The surface this binder covers is built largely from loops, with a few strand residues among them, and it mixes hydrophobic side chains with charges of both signs. It belongs to a DUF7241 domain-containing protein from Methylobacterium sp. WL9.

Target sequence: MGTRNDRRHAAEICHERGWGVGTRLTGSDGFGTITIEITALGNEVMLARTVCQNGEPSAYGSDQPWRLSDRDWQTAS

The binder is a nanobody, numbered sequentially along its chain.

Starting sequence: QVQLQESGGGLVQPGGSLRLSCAASGSISSFDFMGWYRQPPGKQREWVATITRSGEIFYADSVKGRFAISRDNAKNTVYLQMNDLKPEDTAVYYCNAVTDTSNSWGQGTQVTVSS

The predicted pose of the binder on its target:
């Protein structure tokens, strides 16, 4: 089951799905694909860093908070 | 539609301090989280700090121990206290506020740390 339109806090979704620090998630919005790696979970927010964007490895900066409602996020194979 | 306006940027020498403010046009208690990003010259925008509705606070490793995020709900304002500033902190700083339906950004305020 995808996460698009799930309006819960990202950390709550992660807890329910068993996604923790180190889990990689892939999400597509129909225009592009992003892979992120979870680096921290709070009570409300999930911090993650981009590890791949549109097929290219990412070396972009530090972590950031993410919402999971914007794409059908799923674990990366 | 909430508007965000940053202020408090400027020129400061290494080791100095600045306090940034982000004034919101509406209630900040309605956001899931608010925070600060920065864009150094010639580099991509990077996350700095976040404060959640419940008051949890997170920092990028590069600023931990030097920067402090806080908020004043009565003034609909979020602050970033920046201490022990270094040349690598030079950037345009952006305020960001997020709900389940919106992702709002300010116009940015320039911070320059130079001897």
């Amino acid at each position: 089951m995808g996460t698009r339109n799930d309006r819960r806090h990202a950390a709550e979704i992660c807890h329910e799905r068993g996604w923790g620090v180190g889990t990689r998630l892939t999400g597509s919005d129909g225009f592009g694909t992003i892979t992120i790696e979870i680096t921290a979970l709070g009570n409300e927010v999930m911090l993650a860093r981009t590890v791949c964007q549109n097929g290219e490895p990412s070396a972009y900066g530090s972590d950031q908070p993410w919402r999971l409602s914007d794409r059908d996020w799923q674990t990366a194979s | 539609q909430v508007q965000l306006q940053e202020s408090g940027g400027g020129l400061v020498q290494p080791g100095g301090s600045l306090r940034l403010s982000c004034a919101a046009s509406g209630s900040i208690s309605s956001f899931d989280f608010m925070g600060w990003y920065r864009q150094p010259p010639g580099k991509q925008r990077e996350w700095v700090a976040t404060i959640t509705r419940s008051g949890e606070i997170f920092y990028a490793d590069s600023v931990k121990g030097r920067f402090a995020i806080s908020r004043d709900n009565a003034k609909n304002t979020v602050y970033l206290q920046m201490n022990d500033l270094k040349p690598e902190d030079t950037a345009v700083y952006y305020c960001n506020a997020v709900t389940d339906t919106s992702n709002s950004w300010g116009q940015g305020t320039q911070v320059t740390v130079s001897s």

All structures and outcomes here come from computation, and none from experiment. Each mutant is compared with the reference, meaning the best design so far.

We begin with D100R in CDR3. The binder's Asp100 rests against target Arg7 and makes backbone hydrogen bonds with Arg7 and Arg67. This mutant is thought to be about as able to bind as the reference. Arg100 keeps the Arg7 packing and the Arg67 bond, while the Arg7 bond and the contact of binder Phe58 with target Gly42 disappear. Charge at this position seems to matter little, even beside two arginines.

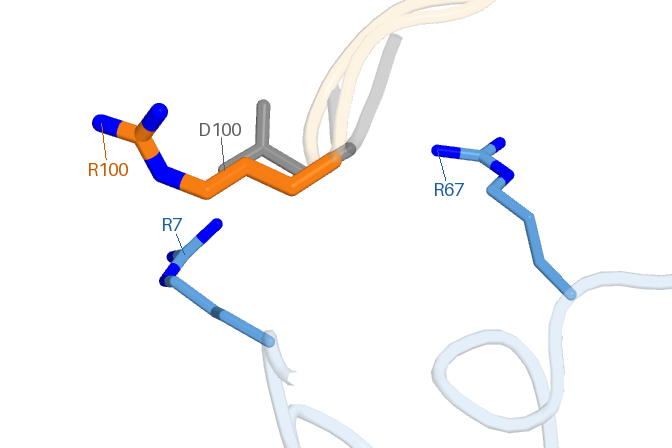
D100R with target Arg7 and Arg67, showing the old side chain in gray, the new one in orange and target residues in blue. Each close-up shows one of several predicted models, with close polar atoms joined by dashes; the text counts only contacts that most of the models share.

S102D alters a CDR3 serine that only grazes target Arg67. The predicted effect on binding is essentially nil. Asp102 finds no lasting partner, so the added negative charge probably lies too far out to help.

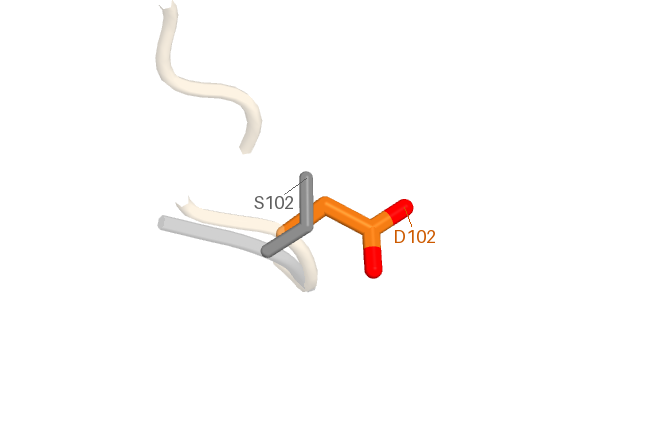
S102D, with no target residue near enough to draw.

F33E moves us to CDR1, where the binder's Phe33 lies against target Val45 and Pro65. The model suggests that affinity ends up lower. Glu33 touches only target Arg67, the binder shifts, and its residues 52, 54 and 58 each lose a contact. A carboxylate is likely a poor substitute for a ring over two nonpolar side chains.

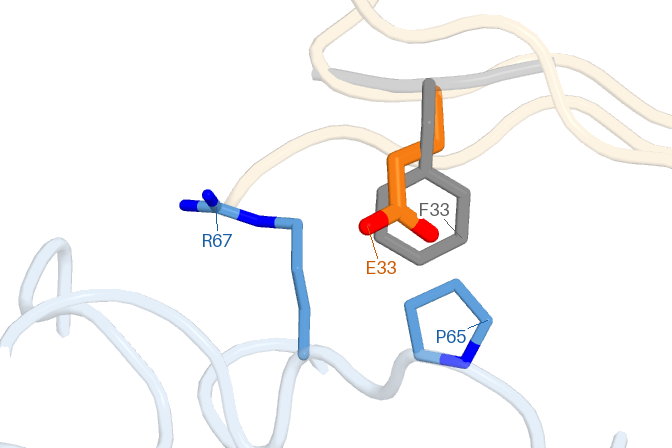
F33E with target Pro65 and Arg67, the old binder superimposed on the new pose.

D100I puts a branched hydrophobic residue in place of the binder's aspartate beside target Arg7 and Arg67. One would expect it to bind about as tightly as the reference. Ile100 still meets Arg7 and keeps the backbone bond to Arg67, an interaction that presumably needs no particular side chain.

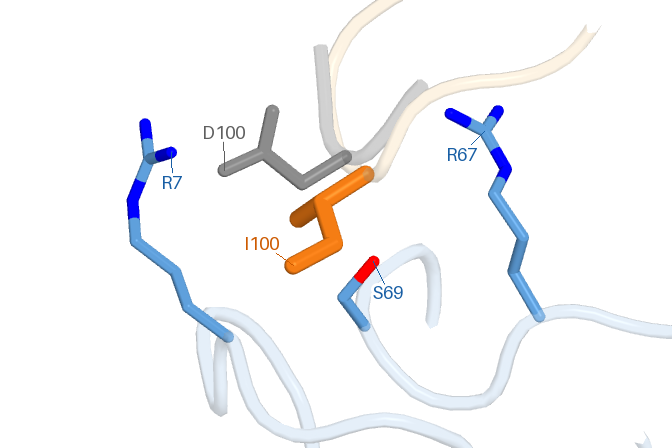
D100I with target Arg7, Arg67 and Ser69.

F58G removes the CDR2 ring that covers target Gly42, Val45 and Leu47. With this replacement, predicted affinity falls sharply. The binder can no longer be placed on the target with any confidence. Glycine probably leaves the hydrophobic patch bare, and may loosen the binder's backbone too.

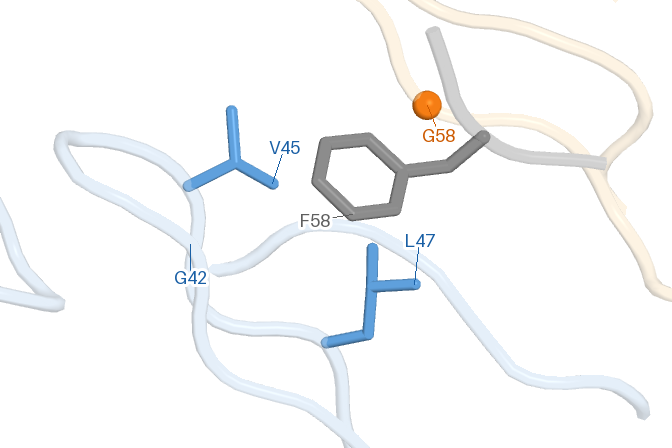
F58G with target Gly42, Val45 and Leu47.

F58V exchanges the same ring, over the same patch, for a small branched side chain. This mutant is thought to bind about as well as the reference. Val58 reaches only target Val45, but the interface readjusts: binder Phe33 gains target Arg67, Thr50 gains Pro65, and Glu56 bonds to the Glu44 backbone. These gains may offset the smaller side chain and the contacts lost with target His9 and Val45 elsewhere.

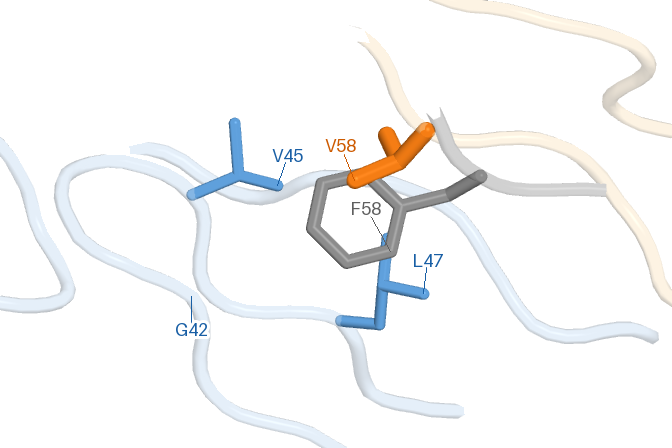
F58V with target Gly42, Val45 and Leu47.

F58L tries leucine in place of that ring on target Gly42, Val45 and Leu47. Its computed effect on binding is unfavorable. Leu58 retains Val45 and Leu47, and binder Glu56 again bonds to the target's Glu44 backbone, but binder Ser54 loses its backbone bond with Glu44 and Asp32 leaves target His9. The contacts do not clearly explain why leucine fares worse than valine, and size alone cannot.

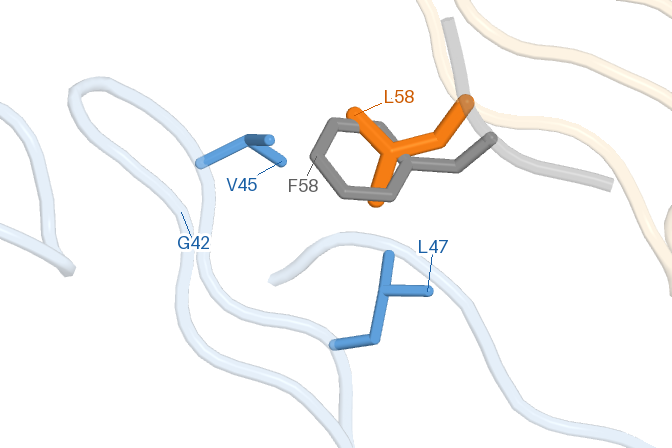
F58L with target Gly42, Val45 and Leu47.

S54A takes the hydroxyl from a CDR2 serine that hydrogen bonds to target Glu44 through both side chain and backbone. The model suggests that this lowers affinity. Ala54 has no stable contact, and binder Thr52 slips off target Val45, although Phe33 picks up target Arg67. The hydroxyl, a good donor for a carboxylate, probably holds this loop in place.

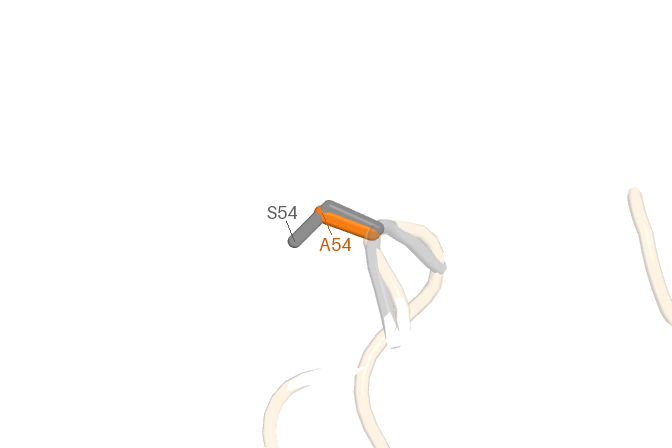
S54A, the old binder superimposed on the new pose, with no target residue near enough to draw.

V98I adds one carbon to a CDR3 valine that sits against target Arg67. One would expect this mutant to bind more weakly than the reference. Ile98 only brushes Arg67, and binder Thr52 loses target Val45. A larger residue making less contact suggests that its shape fits the space poorly.

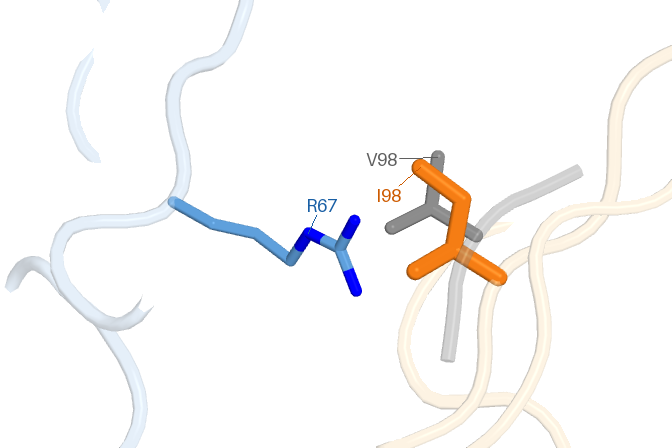
V98I with target Arg67.

S54K offers a positive charge in place of the binder's serine that hydrogen bonds to target Glu44. With lysine here, modelled affinity drops. The pose changes, and Lys54 lies against Glu44 with neither a hydrogen bond nor a salt bridge. As with alanine, the likely cost is the loss of serine's short, well-placed bonds, which an opposite charge does not make up for.

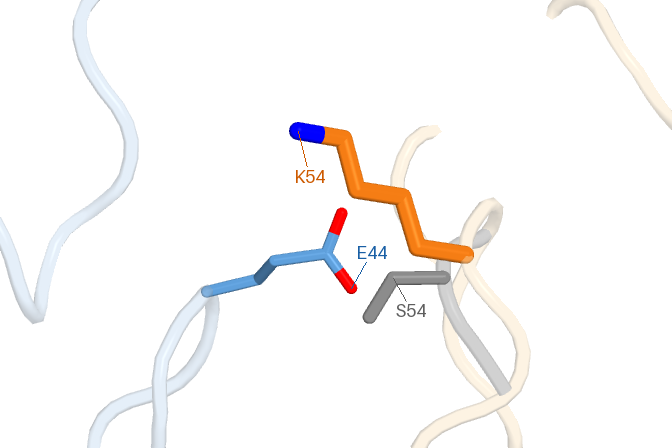
S54K with target Glu44.

E56S concerns a CDR2 glutamate that touches target Gly42 and Asn43, bonds to the Asn43 backbone, and sits near the like charge of Glu44. The mutant is thought to be roughly as capable of binding as the reference. Ser56 makes no persistent contact, and the binder moves toward target Trp66 and Arg67, giving up contacts with His9, Val45 and Leu47. The new contacts and the relief of repulsion may balance the losses.

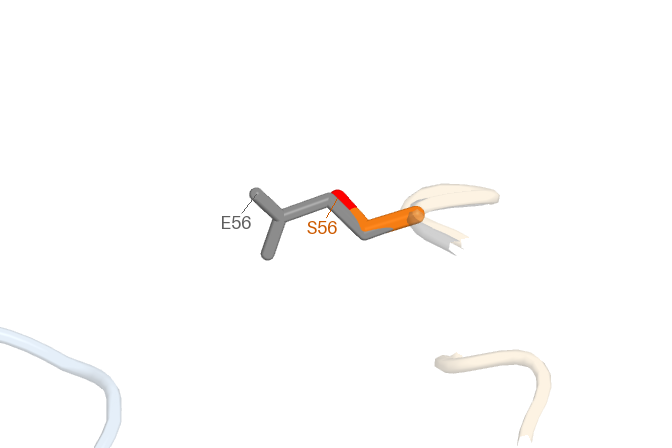
E56S, the old binder superimposed on the new pose, with no target residue near enough to draw.

F33G strips away the binder's ring on target Val45 and Pro65. The predicted effect on binding is strongly unfavorable. No reliable pose emerges. Taken with the glutamate mutant, this suggests that the binder depends on nonpolar bulk here.

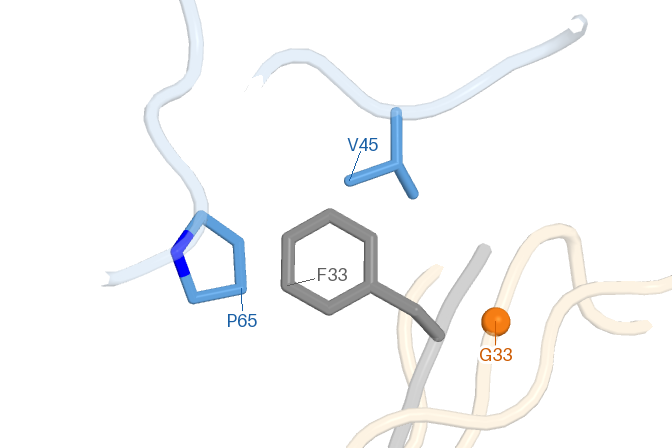
F33G with target Val45 and Pro65.

T52Y enlarges a CDR2 threonine that hydrogen bonds to target Glu44 and leans on Val45. The model suggests that affinity is reduced. Tyr52 reaches target Val45 and Pro65 but loses the Glu44 bond. The binder shifts toward target Trp66 and Arg67, with its Asp32, Phe33 and Trp47 leaving His9, Val45 and Leu47, respectively. The ring probably intrudes on the space of Phe33 while sacrificing a useful polar contact.

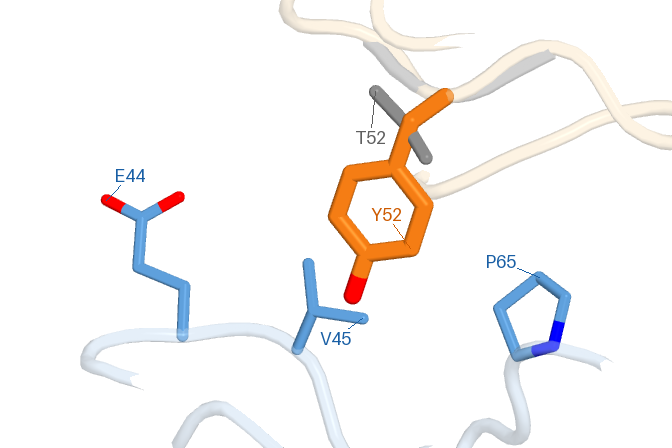
T52Y with target Glu44, Val45 and Pro65, the old binder superimposed on the new pose.

D100L returns to the binder's aspartate with backbone bonds to target Arg7 and Arg67. One would expect binding about as tight as that of the reference. Leu100 lies along target Arg7 and Arg8, and its backbone bond goes to Ser69. Acidic, basic and aliphatic residues fare alike, so this loop appears able to accommodate quite different chemistry.

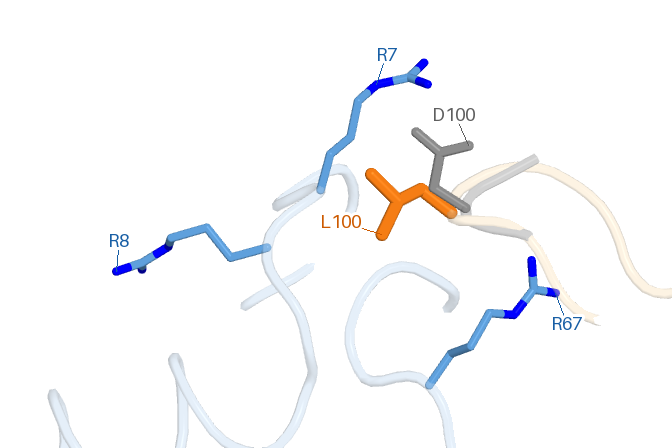
D100L with target Arg7, Arg8 and Arg67.

D32T neutralizes a CDR1 aspartate that touches target His9. With threonine in place, predicted affinity holds roughly steady. Thr32 keeps the same contact, which apparently does not depend on charge.

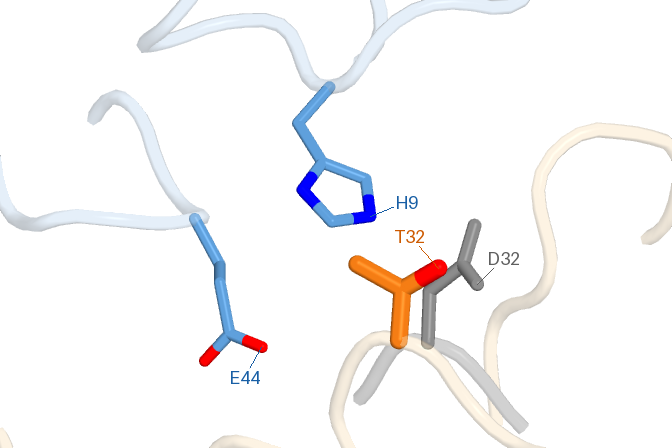
D32T with target His9 and Glu44.

F33W swaps the binder's phenyl ring on target Val45 and Pro65 for an indole. This mutant is thought to be better able to bind, and it becomes the reference. Trp33 keeps both contacts and extends to target Arg67. The broader ring likely preserves the nonpolar cover that glutamate and glycine lack, while offering a flat face to the arginine.

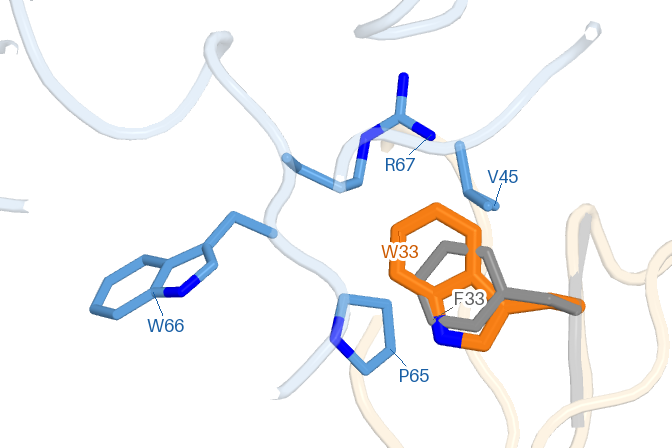
F33W with target Val45, Pro65, Trp66 and Arg67.

F58W, made with Trp33 retained, replaces the binder's ring over target Gly42, Val45 and Leu47. Its computed effect on binding is favorable, and it too is carried forward. Trp58 keeps all three contacts and adds target Ala40 and Leu41. Binder Thr50 gains target Pro65, and Thr52 and Glu56 make further contact with Glu44, while Trp33 and Thr52 leave Val45 and Asp32 leaves His9. Wider coverage of the patch probably helps, though the valine and leucine results warn that how the neighbors settle may matter as much.

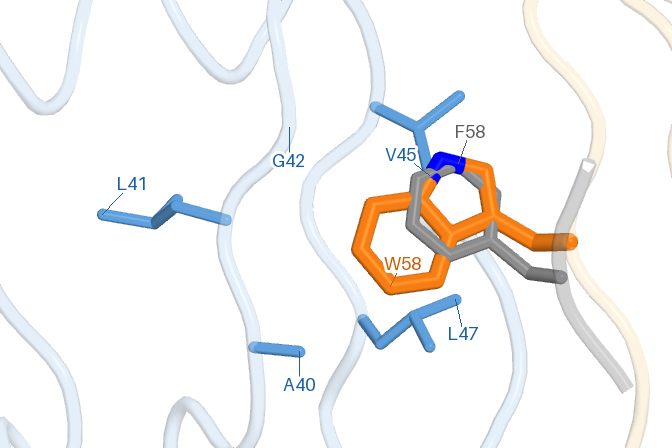
F58W with target Ala40, Leu41, Gly42, Val45 and Leu47.

The best design overall is therefore F33W+F58W. It is predicted to bind far better than the starting nanobody, with moderate confidence in the modelled interface.

Final sequence: QVQLQESGGGLVQPGGSLRLSCAASGSISSFDWMGWYRQPPGKQREWVATITRSGEIWYADSVKGRFAISRDNAKNTVYLQMNDLKPEDTAVYYCNAVTDTSNSWGQGTQVTVSS

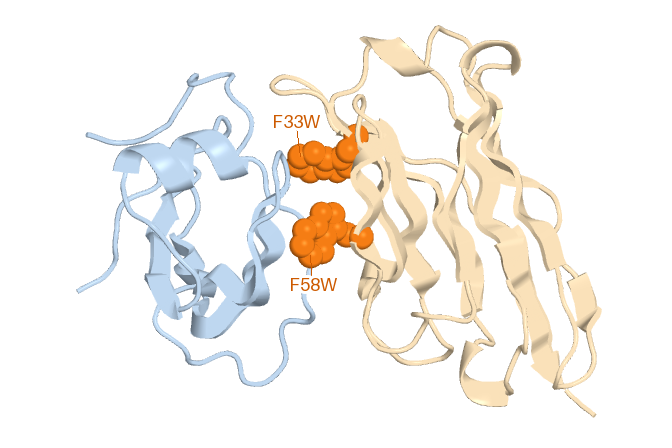
The final complex, with the target in pale blue, the binder in pale orange and the side chains that differ from the start as orange spheres.

For this target, the predictions favor two broad aromatic side chains on the binder: tryptophan at 33, against target Pro65, Trp66 and Arg67, and tryptophan at 58, over target Ala40 to Gly42, Val45 and Leu47. The binder's framework Trp47 also covers target Leu47 and Asp63 to Pro65, though it is never varied. Target Glu44 is best served by small hydroxyl residues, binder Thr52 and Ser54, and valine suits binder position 98, beside target Arg67, better than isoleucine.

Binder positions 32, 56, 100 and 102 tolerate the replacements tried, with no predicted gain. The predictions weigh most heavily against glycine at 33 or 58, and also against glutamate at 33, leucine at 58, tyrosine at 52, and alanine or lysine at 54. On this surface they favor well-fitted aromatic packing and short hydrogen bonds over added complementary charges.